Biochemist: This site mixes greasy side chains with acidic ones and exposed backbone, so a binder must cover nonpolar surface while satisfying polar groups. The target is the bacterial UPF0235 protein LEP1GSC192_0262: MPGRSAVKIQIRVKPNSKKPSVTKGEDGVWVIAVKEPAIEGKANDAVVRAVAEEFGLAPSKVKILKGEKSKLKLLEVYD

The starting binder is a nanobody, numbered sequentially rather than by an antibody scheme: QVQLVETGGGLVQPGGSLRLSCTASGFTFSSKAMTWYRQAPGKQRELVAVIGKNADLTNYTDSVRGRFTISRDNTKNMVYLQMNSLKPEDTAVYYCNVIADSSWGQGTQVTVSS

A model of the two together, with the target as the first chain:
């Protein structure tokens, strides 16, 4: 069945960072530092873009499955 | 056209090691995250490991963390999976893949006999 190659990754968000980055954190959780504040989805949009860029995909291929209001999030990356 | 060729599988005793290789073509390899999946008989294909464009960015399913290591060589368009401390439950066909592409290779069989 096509479309079964989704990847789920757990990440930790650091909002309001002066230096945006994507780095390996403890337990293999990716740490995503973004400039945007954790308000009204601004940090969430930046996280989606950062993860998409790391995968080489358009942002529409990345979704937040769990933790939309949390710094610890579960993301899905799919085709 | 994306093409993926997995090699390095085999029969190994519990506690043993294997190194899987994946040769990839048909896309700009250095610009994409790469994955390893596995599928045991009668089970769904499951994610094993992911490596980002940045080779330092890796993640693993809990059952292999600390035992398996994903790596990549962008000069050779290759992805590797070093599997240490193998267990019978690691028995499966292993596939590499590029995320957001539904092309799959034939995979490579890993059998860990008790």
């Amino acid at each position: 069945m096509p479309g079964r190659s989704a990847v789920k990754i757990q990440i930790r968000v650091k909002p309001n960072s002066k230096k945006p980055s994507v780095t390996k954190g403890e337990d293999g959780v990716w740490v995503i530092a973004v400039k945007e504040p954790a308000i009204e989805g601004k940090a969430n949009d930046a996280v989606v873009r950062a993860v998409a860029e790391e995968f080489g995909l358009a942002p529409s291929k990345v979704k937040i499955l769990k933790g939309e209001k949390s710094k610890l999030k579960l993301l899905e990356v799919y085709d | 056209q994306v093409q993926l060729v997995e090699t390095g599988g085999g029969l190994v005793q519990p506690g043993g090691s294997l190194r899987l290789s994946c040769t990839a073509s048909g896309f700009t390899f250095s610009s994409k995250a790469m994955t390893w999946y596995r599928q045991a008989p009668g089970k769904q294909r499951e994610l094993v490991a992911v490596i980002g464009k940045n080779a330092d960015l890796t993640n693993y399913t809990d059952s292999v963390r600390g035992r398996f290591t994903i790596s990549r060589d962008n000069t050779k368009n290759m992805v590797y999976l070093q599997m240490n401390s193998l267990k019978p439950e690691d028995t499966a066909v292993y596939y590499c893949n590029v995320i957001a592409d539904s092309s799959w290779g034939q995979g490579t069989q890993v059998t860990v006999s008790s």

Structural biologist: Every structure and binding change here is computed by a prediction model, not measured. Initially, the binder's CDR2 loop lies against target W30, E54 and F55, while I99 in CDR3 meets target V7, F55, L57 and V77.

Biochemist: Is N54->S a favourable mutation for binding?

Structural biologist: It is predicted to be neutral, so the starting design remains the current lead. This CDR2 residue keeps its backbone hydrogen bond to target E54, and serine adds one from its side chain without evident benefit.

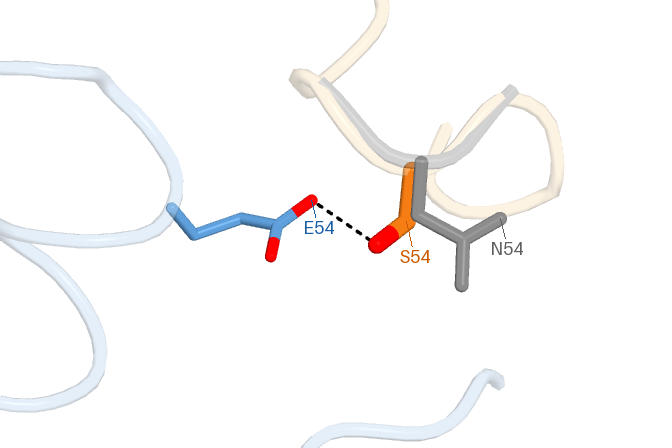
N54->S beside target E54, with the old side chain gray, the new one orange and the target blue. Throughout, dashed lines are the polar contacts of just the one model drawn; a bond that most other predictions lack is treated as absent in the text.

Biochemist: Would the G52->R/N54->R mutant be a stronger or weaker candidate?

Structural biologist: Far weaker, the prediction suggests. In CDR2, G52 grazes target W30 and E54, and N54's backbone bonds to that glutamate. The mutant cannot be placed reliably; two arginines may be too bulky despite their complementary charge.

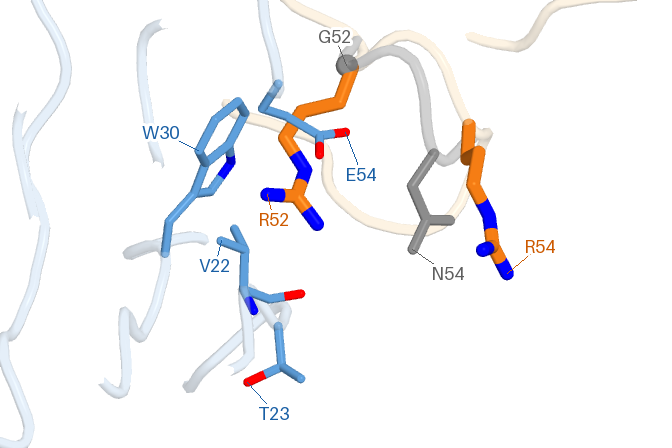
G52->R/N54->R laid onto the earlier pose, with target V22, T23, W30 and E54.

Biochemist: Does L57->I/T58->I leave binding better or worse?

Structural biologist: Far better in the model, and both mutations enter the current lead. Binder position 57 keeps target V22 and E54 but trades T23, K24 and W30 for V51 and F55. Position 58 gives up hydrogen bonds to target K24 and W30 to rest against that tryptophan.

Nearby, binder D56 gains target V22 and W30, and N54's side chain bonds to target E54, although binder A100 loses target L57. Better hydrophobic packing of CDR2 is plausible, but neither mutation can be credited alone.

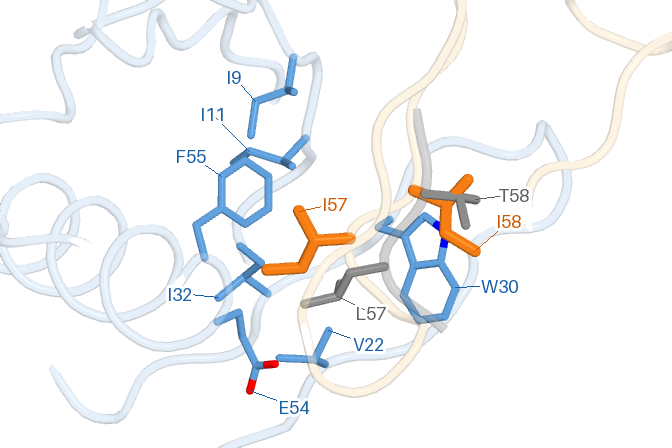
L57->I/T58->I with the old binder laid onto the new pose, near target V22, W30, E54 and F55.

Biochemist: What happens if we go with N54->S now?

Structural biologist: Predicted binding gets much weaker. Asparagine now both hydrogen-bonds to and lies against target E54, and serine leaves no dependable pose. A formerly neutral mutation has become costly, perhaps because the loop sits differently.

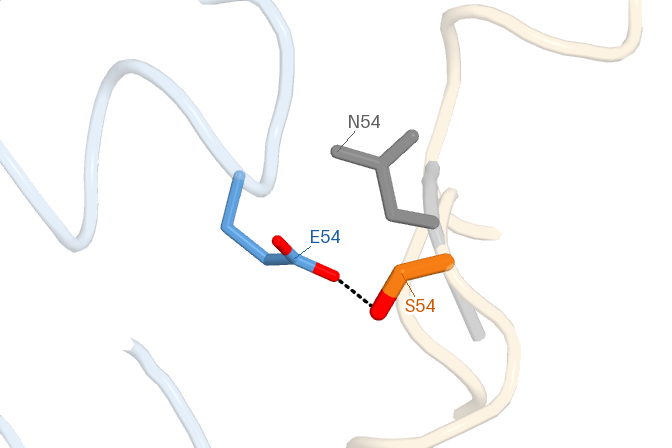
N54->S beside target E54.

Biochemist: Could you say whether V50->L is favourable?

Structural biologist: It is predicted to be strongly unfavourable. Either side chain at this CDR2 position touches target V7 and F55. However, binder N54 and N59 lose hydrogen bonds to target E54 and Q10, and I57 loses target V51. Although other contacts form, the larger leucine seems to displace the loop.

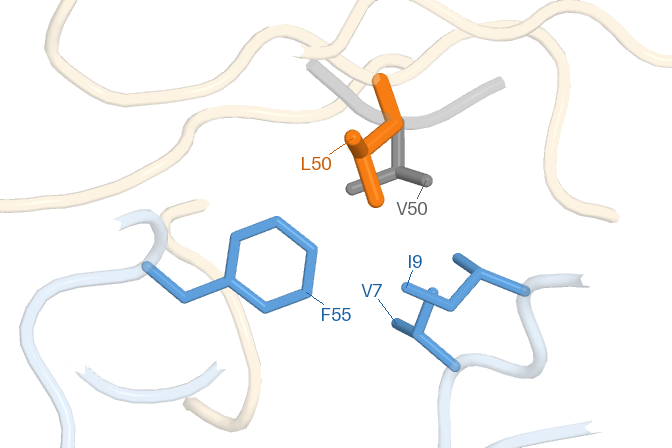
V50->L with target V7, I9 and F55.

Biochemist: Is S31->K/N54->S a stronger or weaker candidate?

Structural biologist: Much weaker, as modelled, with no trustworthy placement. S31 in CDR1 only brushes target F55 and G56, whereas N54 bonds to target E54. Since N54->S alone is already damaging, the lysine need not be responsible.

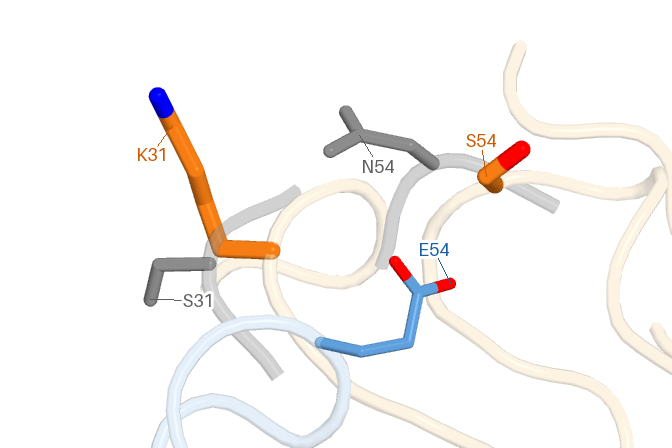
S31->K/N54->S with target E54.

Biochemist: Tell me whether S31->A/I57->Q binds better or worse than the current lead.

Structural biologist: Far worse, by prediction, and its pose is uncertain. S31 is peripheral, but I57 nestles among target V22, V51, E54 and F55. A polar amide probably suits that largely greasy patch poorly, though its effect is not isolated.

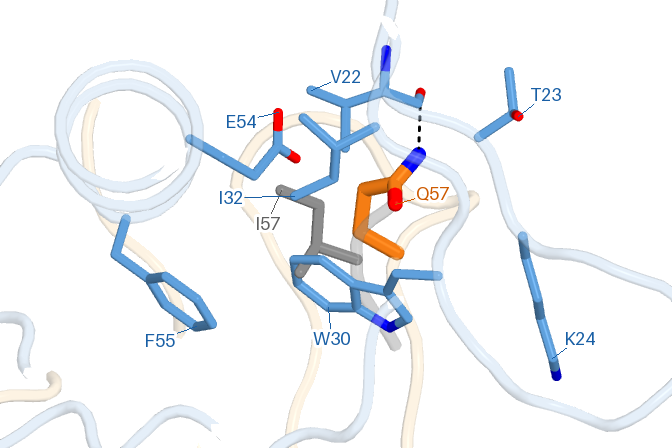
I57->Q among target residues including V22, W30, E54 and F55.

Biochemist: What happens with D101->V?

Structural biologist: Computed binding falls sharply. D101 in CDR3 skims target D79, while valine finds no lasting partner. Elsewhere, binder I57, I58 and N59 lose target V51, W30 and Q10 respectively, as K53 and I57 gain other contacts. The local change does not explain those distant shifts.

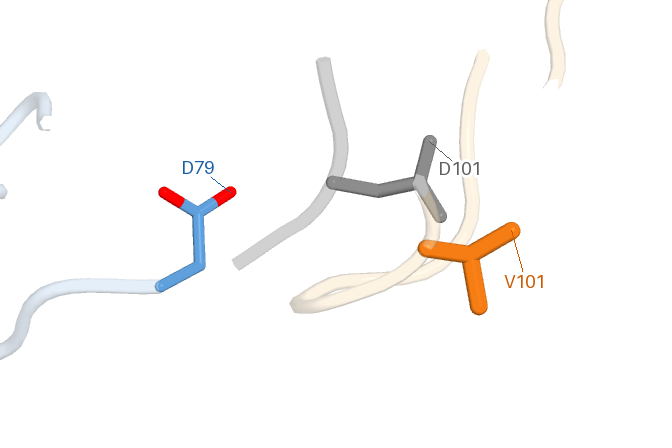
D101->V beside target D79.

Biochemist: Is S31->K/A55->G a favourable change?

Structural biologist: Yes, it is predicted to be favourable, and both join the current lead. Position 31 still only brushes target F55 and G56, and position 55 in CDR2 still grazes target W30. These contacts explain neither the gain nor which mutation supplies it.

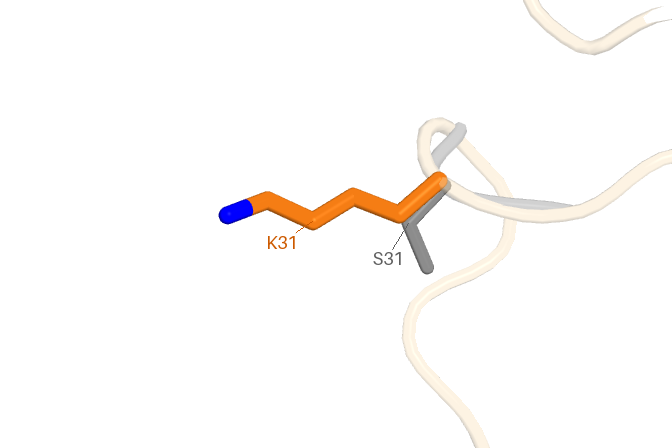
S31->K, with no target residue close enough to be drawn.

Biochemist: Would A33->K/G52->S be stronger or weaker?

Structural biologist: Far weaker, it seems from the model, which cannot settle on a pose. A33 in CDR1 sits against target F55 and shares a backbone hydrogen bond with it, while G52 lightly touches target E54 and F55. Such a close approach may require small residues.

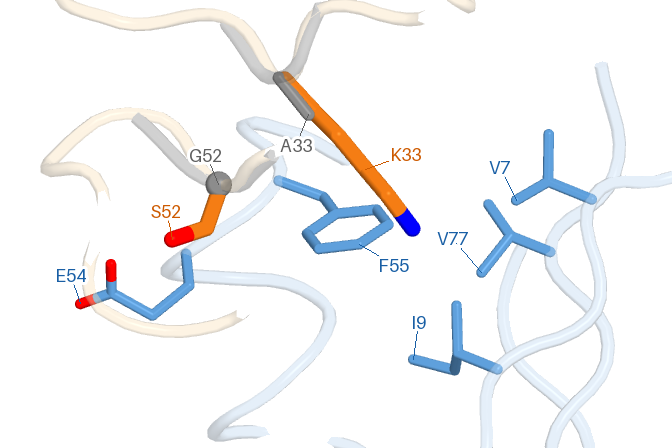
A33->K/G52->S laid onto the earlier pose, with target V7, I9, E54, F55 and V77.

Biochemist: Does V50->M leave binding better or worse?

Structural biologist: Much worse, as predicted. Valine's contacts with target V7 and F55 give way to an unresolved interface. Methionine, like leucine, is hydrophobic but longer, suggesting that space is limiting.

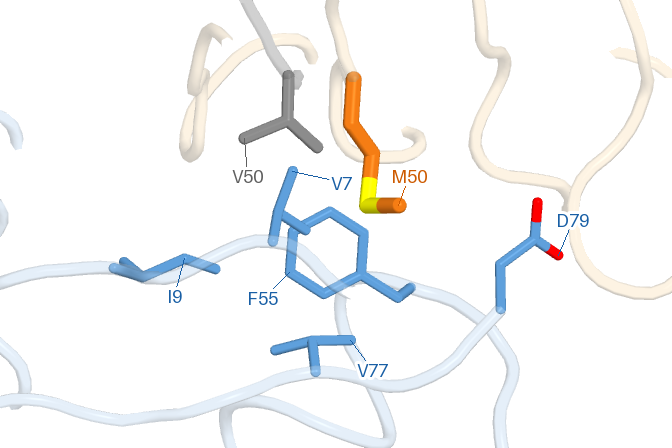
V50->M with target V7, I9, F55, V77 and D79.

Biochemist: What does K53->H/V98->Q do to binding?

Structural biologist: It is expected to weaken greatly, and no reliable pose emerges. K53 in CDR2 forms a salt bridge with target E53 and hydrogen bonds to the backbone of target E53 and E54. V98 in CDR3 hardly reaches target R4 and D79. Losing lysine's charge and reach is a likely cause, but glutamine may contribute.

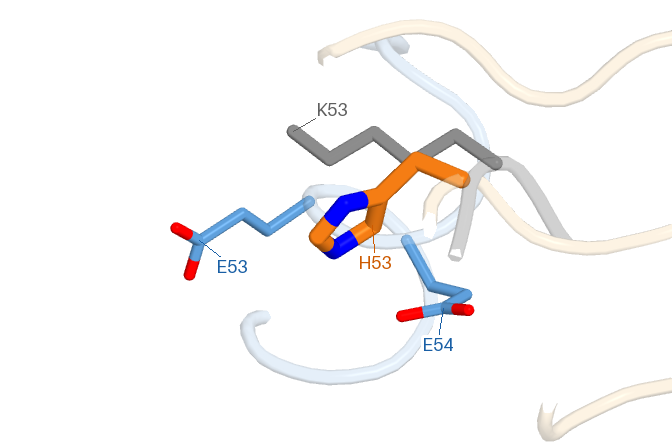
K53->H beside target E53 and E54.

Biochemist: Would N97->W/D101->W be favourable?

Structural biologist: No, the prediction is strongly unfavourable. In the current lead, N97 grazes target R4 and D101's backbone bonds to it. The mutant has no convincing placement, possibly because two large rings in CDR3 crowd the target's N-terminal segment.

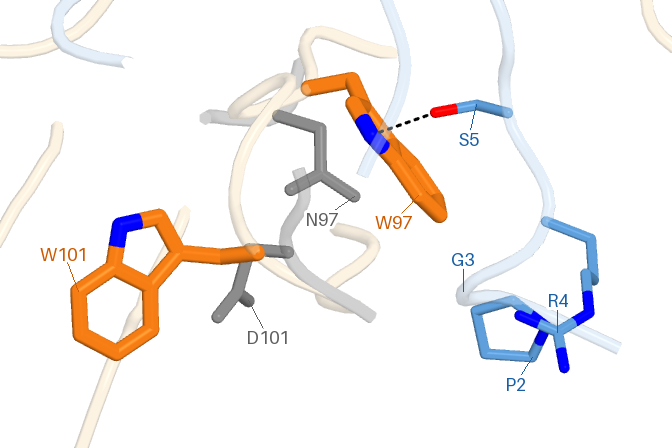
N97->W/D101->W with target P2, G3, R4 and S5.

Biochemist: Is N54->A a stronger or weaker candidate?

Structural biologist: Weaker, the model suggests. Asparagine's side-chain hydrogen bond and packing with target E54 disappear. Backbone bonds from binder A54 and K53 to that glutamate apparently compensate only partly.

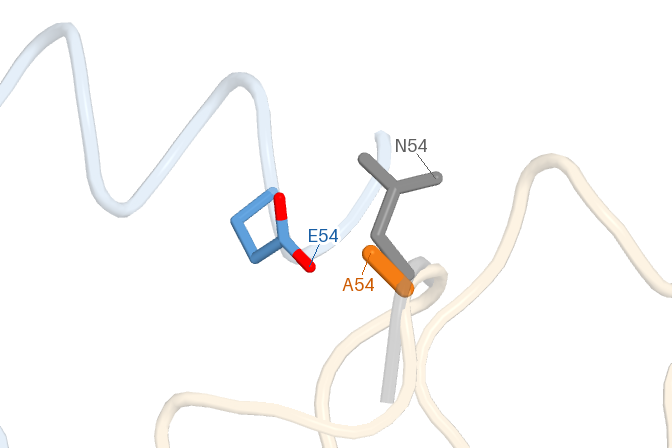
N54->A beside target E54.

Biochemist: On the current lead, is V50->L better or worse?

Structural biologist: Again far worse in the prediction. Leucine retains target V7 and F55, and I58 gains a backbone bond to target W30, but N59 again loses target Q10. That recurring loss suggests extra bulk disturbs the neighbouring contacts.

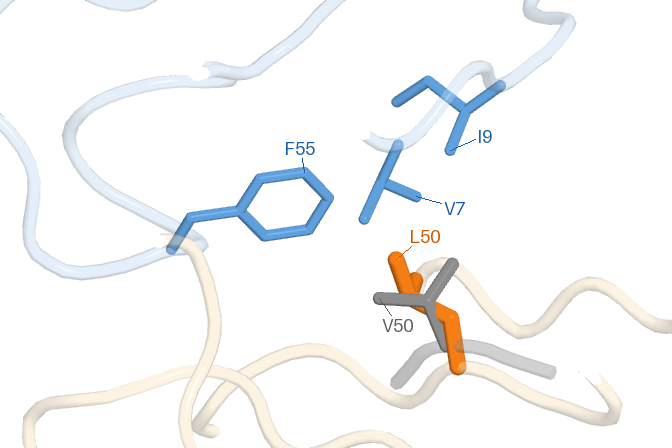
V50->L with target V7, I9 and F55.

Biochemist: What happens if we choose K32->V?

Structural biologist: Modelled binding gets much weaker. This CDR1 lysine lies against target G56 and hydrogen-bonds to its backbone, whereas valine merely brushes target F55. A short nonpolar side chain cannot supply that bond, which probably explains the drop.

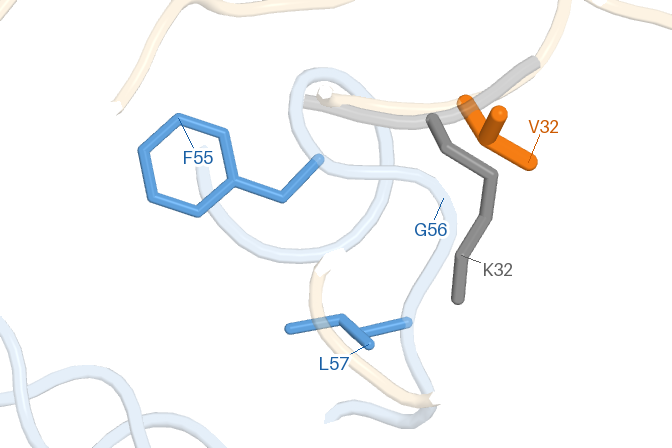
K32->V with target F55, G56 and L57.

Biochemist: Is G52->Y/N59->M favourable?

Structural biologist: No, it is computed to be very unfavourable, with no dependable pose. G52 skims target E54 and F55, while N59 touches target I9 and bonds to the backbone of target Q10. Tyrosine may crowd CDR2, and methionine lacks the bonding amide; either could be responsible.

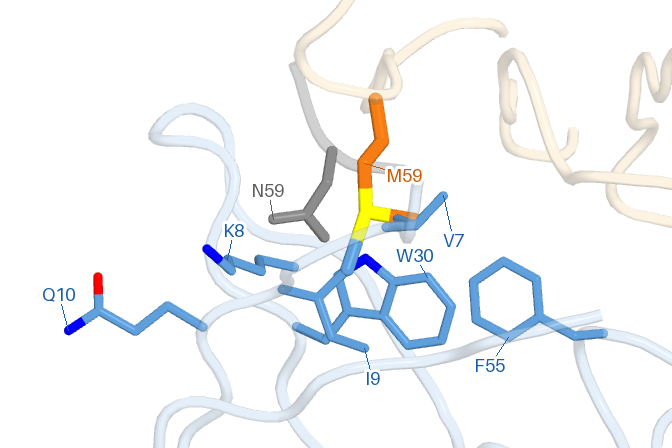
N59->M among target residues including I9, Q10 and W30.

Biochemist: Would A100->D be stronger or weaker?

Structural biologist: Stronger, by prediction, so it is kept. This CDR3 position exchanges packing and a backbone bond with target D79 for contact with target L57. In the binder framework, Q44 gains target G3, while R45 pairs backbones with that glycine and meets target R4. Repulsion from target D79 might encourage this rearrangement.

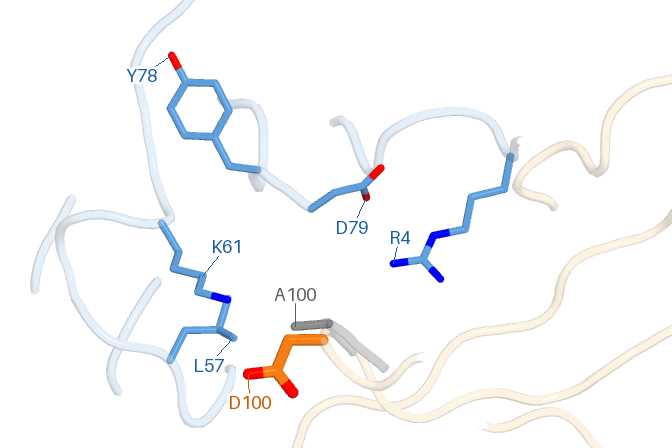
A100->D with target R4, L57, K61, Y78 and D79.

Biochemist: Which design is best overall?

Structural biologist: The one carrying S31->K/A55->G/L57->I/T58->I/A100->D, predicted to bind far better than the start, with a confidently modelled interface: QVQLVETGGGLVQPGGSLRLSCTASGFTFSKKAMTWYRQAPGKQRELVAVIGKNGDIINYTDSVRGRFTISRDNTKNMVYLQMNSLKPEDTAVYYCNVIDDSSWGQGTQVTVSS

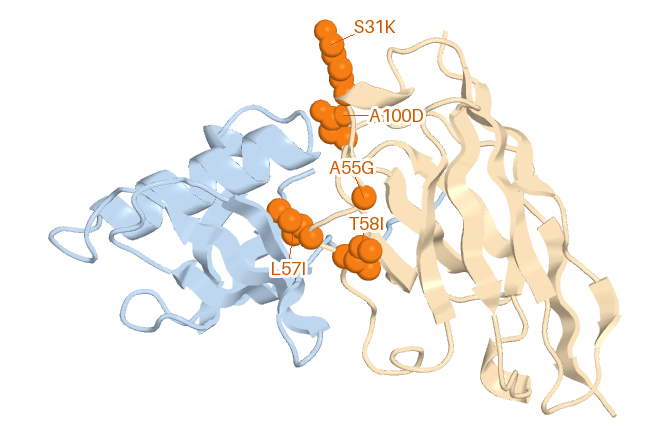
The final complex, with the target pale blue, the binder pale orange and side chains that differ from the start as orange spheres.

Biochemist: What does this target want from a binder?

Structural biologist: The predictions favour a closely fitted hydrophobic centre: binder V50 against target V7 and F55, and the I57 and I58 pair across target V22, W30, V51 and F55. Binder I99 also covers target F55, though no mutant tests it.

Around that centre, they favour polar binder side chains with specific partners: K32 for the backbone of target G56, K53 for target E53, N54 for target E54 and N59 for the backbone of target Q10. Aspartate is preferred over alanine at binder position 100, with the framework engaging the target's N-terminal segment.

They argue against lengthening binder V50, putting valine at 32 or 101, or shortening N54 once the isoleucines are present. Keeping binder A33 and G52 small also looks prudent, although that evidence comes only from paired mutations.